# Mutating a minibinder against a polymerase beta nucleotidyltransferase domain

The target is a polymerase beta nucleotidyltransferase domain-containing protein from Chloroflexota.

Target sequence: MVEAEIAEYKRHWRERAAREAARRRELASKARAEAKRAAQMLVHRFGASHVYLFGSLAYGDWFHGWSDVDLAVEGIAPECFFKAWAAASAYSDVQIELVNLDEVGEQMRKLILKYGELLCDAGTD

Starting minibinder: GVLEQIADLTDFIQKQIAFIAELERIQEAGDYDPDYVEYKLMNERRALAQLNRKLAKLEAKAAQ

Modelled complex:
């Protein structure tokens, strides 16, 4: 392969990689906006006291077209939880995984409360 | 197509597995905040489980 042909191939590969990274960032940005809207709805309609983002979207590095949005909630009455999950899913083009912090294991609850990203709480407009 | 989607998702899963292995080595070494490393592992293991479920659905679709 001549040197010029190798250089052109490498440039095409780098340009494609850059476009894919930009696409992933755009997907993450849209997913974050959807997550914020879902969090606000969970607070206002279902009485959530706090909604946290965790999982791959919180990192940004690994968010991909295959990725879910992981939200954790406090303060939703247990009998309303699955109705709340369905409503949040209706807000989003990405798959929502909703976790009830009031019912998870102690270690998971501790870690999400310590490191999770608070998106919305009962005092937020 | 479905076969291309399977190849793409499989590649992403392999990268996820490698990252989890790296986090496990960091955890074993004990040089880092154990709660924070556990939080990252929890997130990555959840993501891997979600991806494996999606791959299984794609593989079932391809078998039809």
């Amino acid at each position: 392969m001549v040197e010029a042909e190798i250089a052109e191939y490498k440039r095409h590969w780098r340009e494609r990689a850059a476009r894919e990274a930009a696409r992933r960032r755009e997907l993450a940005s849209k997913a974050r906006a959807e997550a914020k809207r879902a969090a606000q709805m969970l607070v206002h309609r279902f009485g959530a006291s706090h909604v946290y983002l965790f999982g791959s979207l919180a990192y940004g590095d690994w968010f991909h077209g295959w990725s879910d949005v992981d939200l954790a909630v406090e303060g939703i009455a247990p009998e309303c939880f699955f109705k709340a999950w369905a409503a949040a899913s209706a807000y989003s083009d990405v798959q929502i995984e909703l976790v009830n912090l009031d019912e998870v294991g102690e270690q998971m609850r501790k870690l999400i409360l310590k490191y999770g990203e608070l998106l919305c709480d009962a005092g937020t407009d | 197509g479905v076969l291309e989607q399977i190849a793409d998702l499989t590649d992403f899963i392999q990268k996820q597995i490698a990252f989890i292995a790296e986090l496990e080595r960091i955890q074993e070494a004990g040089d880092y905040d154990p709660d924070y490393v556990e939080y990252k592992l929890m997130n990555e293991r959840r993501a891997l489980a979600q991806l494996n479920r999606k791959l299984a659905k794609l593989e079932a679709k391809a078998a039809q």

All structures and binding effects described here are computed predictions, not measurements.

## Candidate 1: D33E, E38D, M42E

The binder's loop residue D33 hydrogen-bonds to target Y115. On binder helix 2, E38 rests against target L111, and M42 against target F54 and M108.

Basically, these mutations push predicted binding downward, so the starting design stays the parent sequence. E33 and D38 only graze the target, and E42 keeps M108 but loses F54. A carboxylate probably suits that hydrophobic patch poorly, though any of the three could contribute.

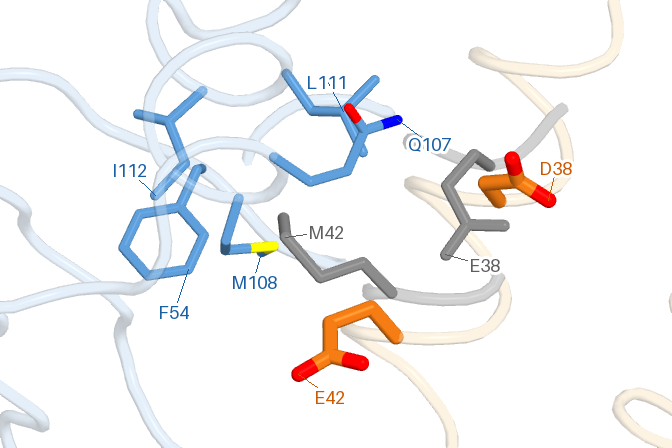
M42E and E38D near target F54, M108 and L111, with old side chains gray, new ones orange and target residues blue. Only one of the repeated predictions is pictured each time, with dashes for its possible hydrogen bonds; the text goes by what most predictions agree on, which may be fewer bonds.

## Candidate 2: K40L

Binder K40, on helix 2, lies against target Y59.

Think of K40L as an upgrade to predicted binding; it enters the parent sequence. Leucine keeps the Y59 contact, while binder N43 loses its hydrogen bond to the target's G55 backbone. Presumably leucine covers the ring without bringing along a charge that needs water.

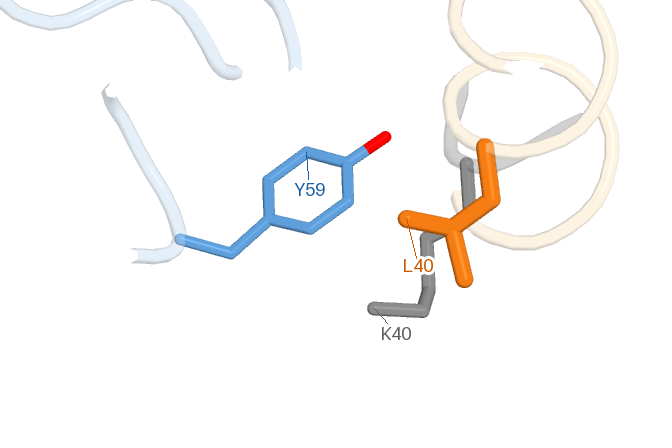
K40L beside target Y59.

## Candidate 3: Y39R

Binder Y39, on helix 2, nestles among target F54, L111 and Y115.

Y39R is likely a major setback, and is dropped. The complex cannot be modelled reliably, so there are no new contacts to read. I infer that this hydrophobic site favors the aromatic ring over a flexible, charged chain.

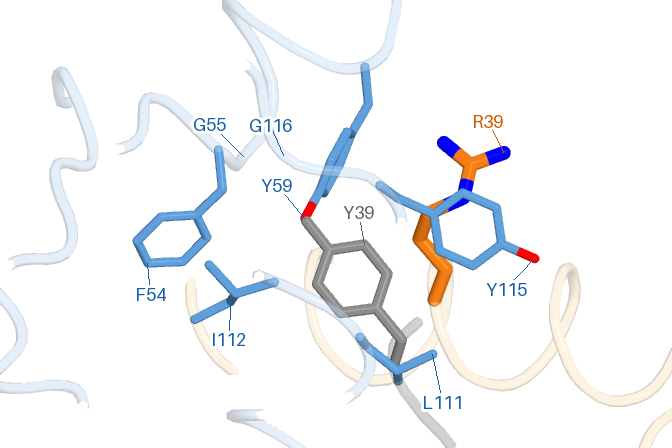
Y39R with target F54, L111, Y115 and their neighbors.

## Candidate 4: D8V, F19S, M42Y

On binder helix 1, D8 hydrogen-bonds to target W66 and F19 leans on target W62. Binder M42 meets target F54, M108 and I112.

The affinity prediction comes back down, and the parent sequence stands. V8 hardly reaches W66, S19 still meets W62, and Y42 makes no consistent contact. Methionine may fit where a rigid ring cannot, but the helix 1 mutations cloud that reading.

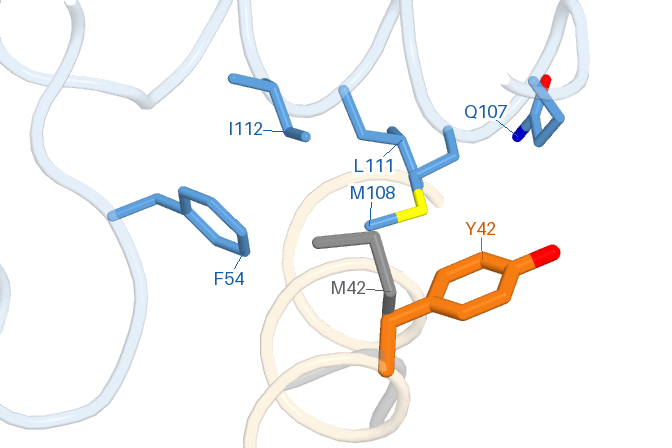
M42Y near target F54, M108 and I112.

## Candidate 5: D8Q, R46F, Q50E

Binder D8 bonds to target W66. On helix 2, R46 lies along target F54 and M108 and forms a salt bridge with D70. Binder Q50 hydrogen-bonds to that same D70 and touches target D68 and E97.

Basically, this set drives predicted binding sharply downward, and is discarded. Q8 only brushes W66. F46 packs broadly but cannot form the salt bridge, and E50 sits close to D68, D70 and E97. Removing a positive charge and adding a negative one at this acidic cluster is the likely trouble.

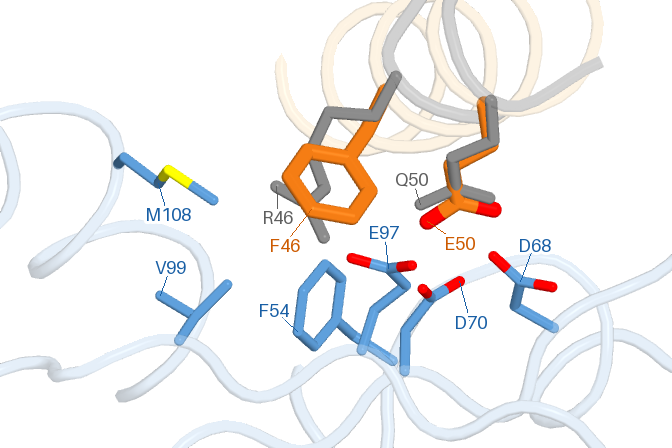
R46F and Q50E near target F54, D68, D70 and E97.

## Candidate 6: Q5Y, L9F, K54H

Binder Q5 and L9 rest on target W66. Binder K54, on helix 2, forms a salt bridge with target D68 and hydrogen-bonds to Q95 and the W66 backbone.

Think of these as a large downgrade to predicted binding; none is kept. Y5 scarcely meets W66, while F9 and H54 lie against it. Histidine, shorter and mostly neutral, reproduces none of the lysine's polar bonds. That could explain much of the drop, although binder D8 also loses its bond to W66.

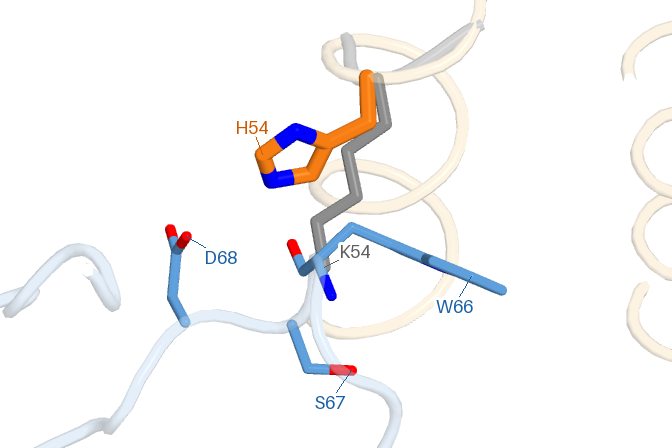
K54H near target W66, S67 and D68, with the old binder superposed on the new pose.

## Candidate 7: Q5M, Y39K, Q50M

Binder Q5 touches target W66, Y39 sits among target F54, L111 and Y115, and Q50 faces the target's acidic cluster.

This combination is likely a setback, so the parent sequence is unchanged. The binder docks differently: K39 pairs with target D68 and E97, M50 moves to H64 and W66, and M5 grazes A17 and W62. Together with Y39R, this suggests that the tyrosine helps set the pose.

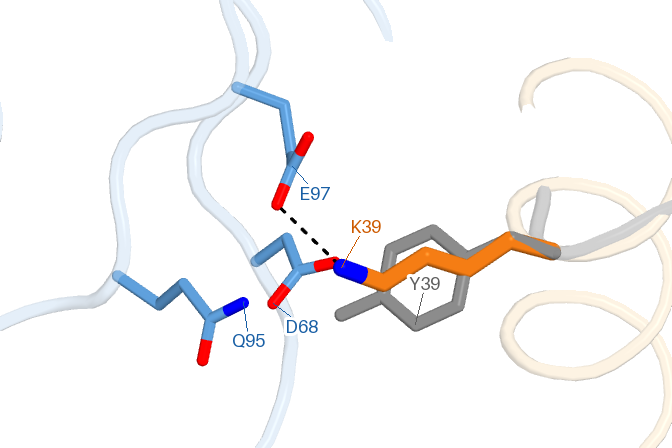
Y39K near target D68, Q95 and E97, with the old binder superposed on the new pose.

## Candidate 8: D8L, L9G, Y36H

Binder D8 and L9 both contact target W66. Binder Y36, early in helix 2, rests on target Y115 and makes a backbone hydrogen bond to it.

Predicted affinity reads flat, and the mutations are not adopted. H36 preserves both interactions with Y115. L8 and G9 nearly let go of W66, but binder Q5 gains a hydrogen bond to it and K54 packs against it. Those neighbors may be compensating.

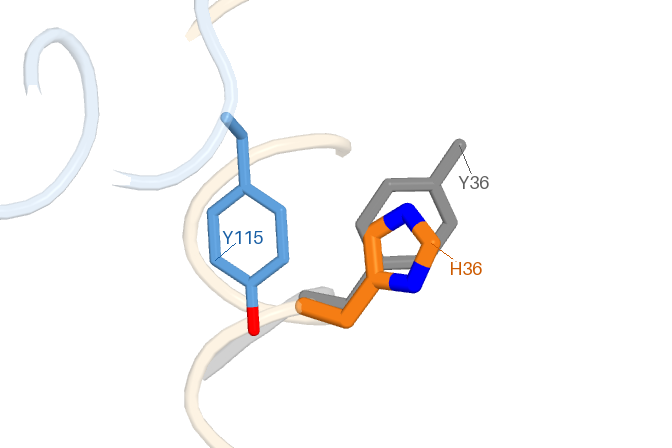
Y36H beside target Y115.

## Candidate 9: E38G, Y39I, L58K

Binder E38 touches target L111, Y39 occupies the adjoining hydrophobic site, and L58, late in helix 2, meets target W66.

Basically, the trio sends predicted binding steeply downward, and is set aside. No dependable pose emerges. Isoleucine may be a poor stand-in for the tyrosine ring, but glycine could also weaken the helix, and the effects cannot be separated.

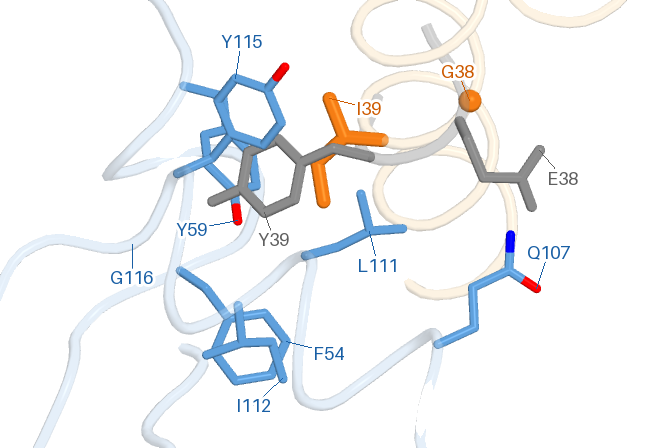
Y39I and E38G with target F54, L111, Y115 and nearby residues.

## Candidate 10: Y36D, R46K, L51M

Binder Y36 contacts target Y115, and R46 spans target F54, M108 and D70. Binder L51, on helix 2, lies on target W66.

Think of this set as a downgrade to predicted binding, leaving the parent sequence in place. D36 still holds Y115 and M51 still meets W66. K46 switches its salt bridge to target E97 and leaves M108, while binder Y39 loses target F54. Arginine's reach may matter as well as its charge, though this candidate does not isolate it.

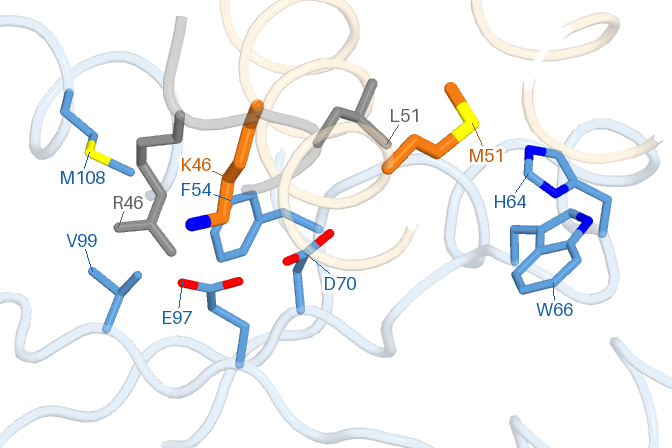
R46K and L51M near target F54, W66, D70 and E97.

## Candidate 11: F12N

Binder F12, on helix 1, packs against target H64 and W66.

F12N is likely a wash, and is not carried forward. Asparagine keeps H64 and gives up W66, so the phenylalanine's contact with that tryptophan appears to add little here.

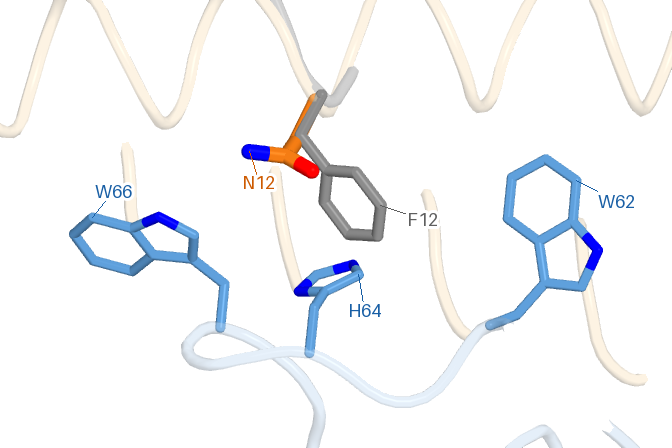
F12N near target W62, H64 and W66.

## Candidate 12: L58Y

Binder L58 touches target W66.

The affinity prediction stays level, and the parent sequence keeps its leucine. Tyrosine meets the same tryptophan, and the larger ring seems to bring no advantage at this edge of the interface.

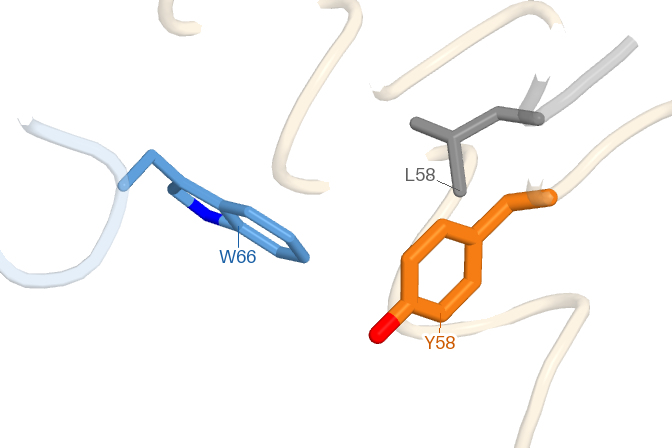
L58Y beside target W66.

## Candidate 13: F12L, F19Y, Q50R

Binder F12 contacts target H64 and W66, and F19 contacts target W62. Binder Q50 hydrogen-bonds to target D70, alongside D68 and E97.

Basically, these mutations lift predicted binding, and all three join the parent sequence. L12 keeps the old contacts, while Y19 has no stable partner. R50 forms salt bridges with D68 and D70. A positive charge in the acidic cluster is the most plausible source of the gain, although it does not arrive alone.

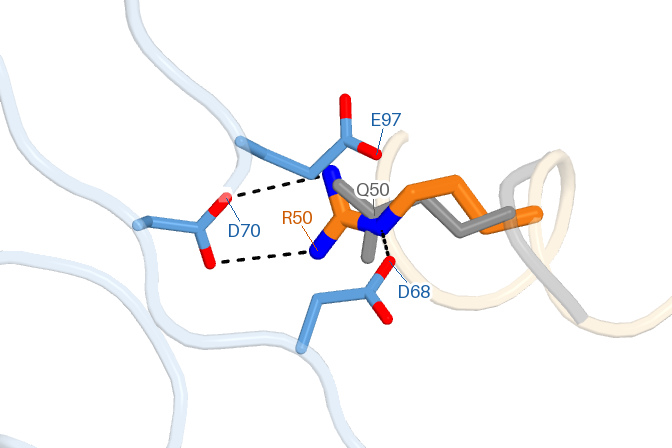
Q50R with target D68, D70 and E97.

## Candidate 14: L12Y, K15A, Q16H

Binder L12 rests on target H64 and W66. Further along helix 1, K15 and Q16 have no lasting contact with the target.

Think of this trio as an upgrade to predicted binding; it becomes the parent sequence. Y12 retains H64 and W66, A15 and H16 both settle against target W62, and H16 hydrogen-bonds to H64. Helix 1 now engages more of this aromatic loop, which probably accounts for their joint benefit.

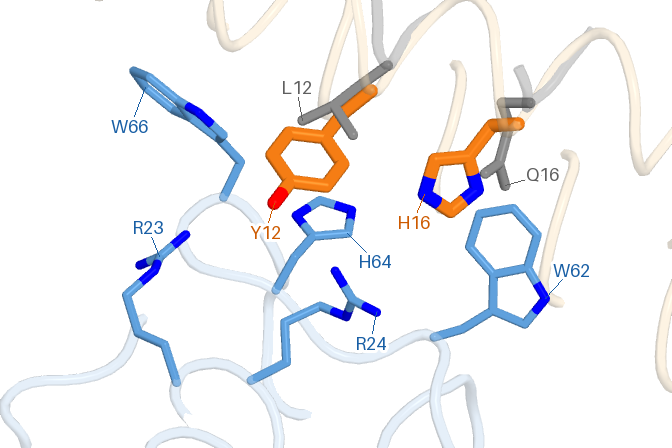
L12Y and Q16H near target W62, H64 and W66.

## Candidate 15: L9T, A15F, D33E

Binder L9 touches target W66, A15 touches target W62, and D33 bonds to target Y115.

This group is likely a setback, and is left behind. T9 disengages, E33 only skims target K114 and Y115, and F15 contacts target W13 instead of W62. Binder H16 also loses W62, and D8 and L51 lose their contacts with W66. The bulky ring may be prying helix 1 away from the loop.

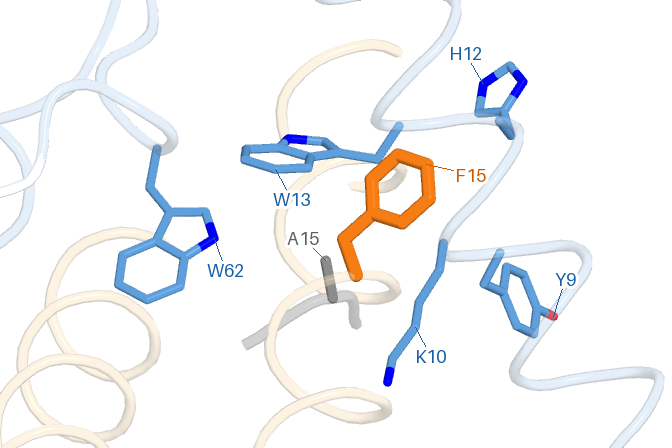
A15F near target W13 and W62.

## Candidate 16: Y19E

In the current parent sequence, binder Y19 lies against target W62.

Predicted affinity comes out about the same, so Y19 stays. Glutamate still touches W62 and adds a salt bridge to target K10, but binder A15 loses W62 and E44 loses a hydrogen bond to target Y59. The gains and losses may simply cancel.

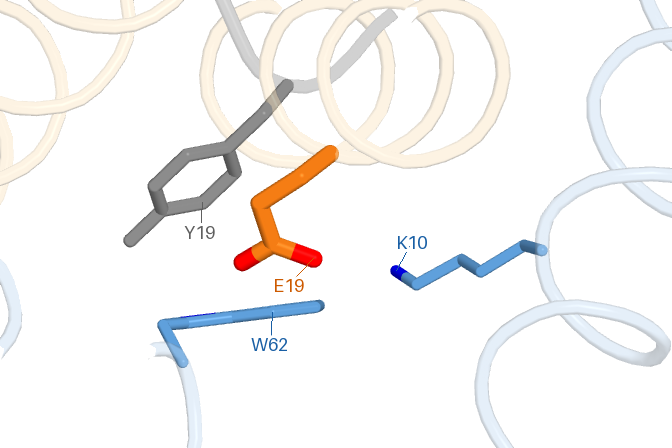
Y19E with target K10 and W62.

## Candidate 17: L9F, D33N, R50Q

Binder L9 meets target W66, D33 bonds to target Y115, and R50 pairs with target D68 and D70.

Basically, these pull predicted binding far downward, and the parent sequence holds. F9 and N33 keep their partners, but Q50 offers only a hydrogen bond to D70 in place of the salt bridges. That supports a role for the arginine. Still, binder D8 and H16 lose hydrogen bonds too, and L9F also featured in the large drop of candidate 6.

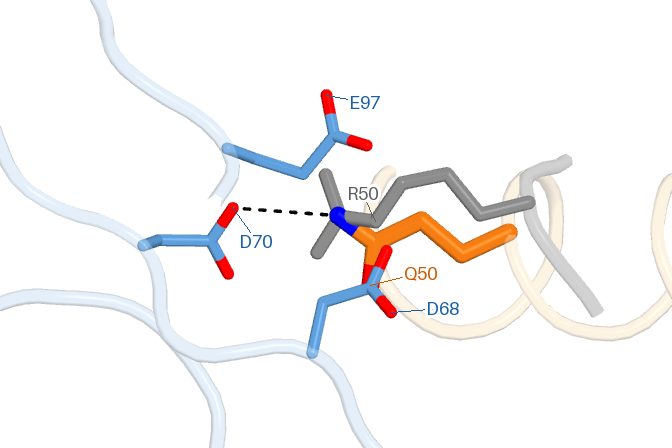
R50Q with target D68, D70 and E97.

## Candidate 18: Y12P, E38L, K54L

Binder Y12 contacts target H64 and W66, and E38 contacts target L111. Binder K54 bonds to target D68, Q95 and the W66 backbone.

Think of these as a downgrade to predicted binding; they go no further. P12 keeps only H64, L38 makes just glancing contact, and L54 rests on W66 with no polar bonds. As with histidine, losing the lysine's amino group probably costs something, and proline may also distort helix 1.

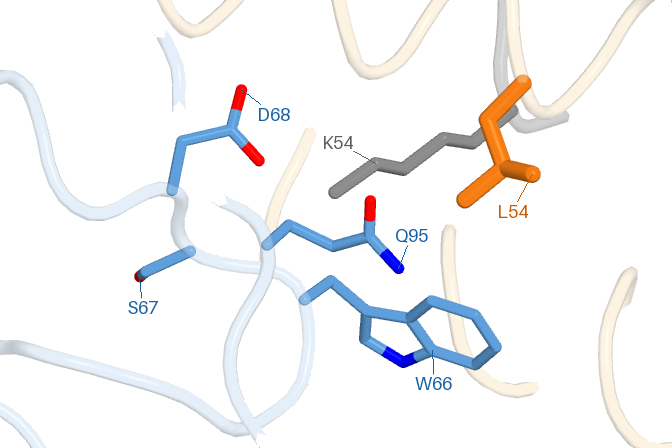
K54L near target W66, D68 and Q95.

## Candidate 19: Q5R, A15Y, R50M

Binder Q5 touches target W66, A15 touches target W62, and R50 sits in the target's acidic cluster.

This set is likely a setback, and is not kept. R5 stays on W66, while M50 touches target S67 and D68 without salt bridges. Y15 reaches target W13 and W62, but binder H16 and Y19 lose W62, and H16 its bond to H64. Lost charge and crowding at position 15 are both plausible causes.

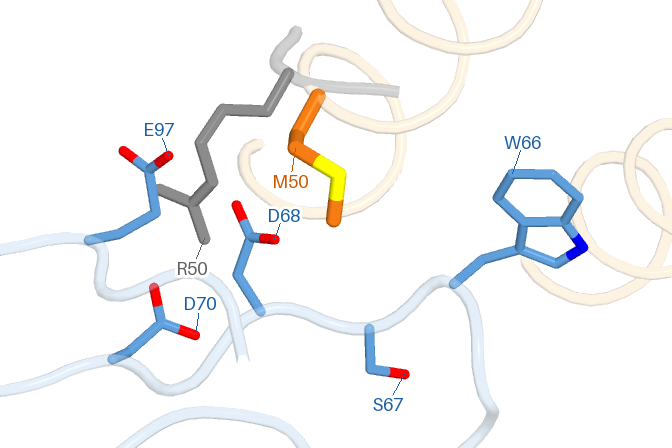
R50M near target D68, D70 and E97.

## The final design

The best design is candidate 14, which differs from the start by F12Y, K15A, Q16H, F19Y, K40L and Q50R. It is predicted to bind far better than the starting minibinder, and its modelled interface is a confident one.

Final sequence: GVLEQIADLTDYIQAHIAYIAELERIQEAGDYDPDYVEYLLMNERRALARLNRKLAKLEAKAAQ

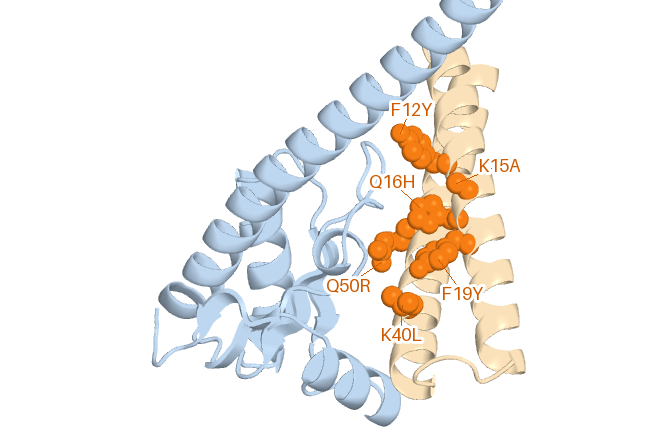
The final complex, with the target pale blue, the binder pale orange and side chains that differ from the start as orange spheres.

## What this target wants from a binder

On the hydrophobic surface around target F54, Y59, M108, L111 and Y115, the predictions favor tyrosine at binder position 39, methionine at 42 and leucine at 40. Every candidate that replaces Y39 either loses a reliable pose or docks differently. Glutamate and tyrosine at 42 also fare worse, though always alongside other mutations.

At the acidic cluster of target D68, D70 and E97, they favor long, positive side chains: binder R46, R50 and K54. Candidates that remove these charges or add an acid are all predicted to bind less well, as is the one with lysine at 46.

Against the target's W62, H64 and W66 loop, they favor binder Y12, A15 and H16 as a group, and argue against bulky rings at 15 and perhaps 9. Binder positions 19 and 58 look more forgiving, as does 12 when changed to asparagine in an earlier parent sequence. Extra contacts at such positions need not raise predicted affinity, so the first priority is to preserve Y39 and the positive charges on helix 2.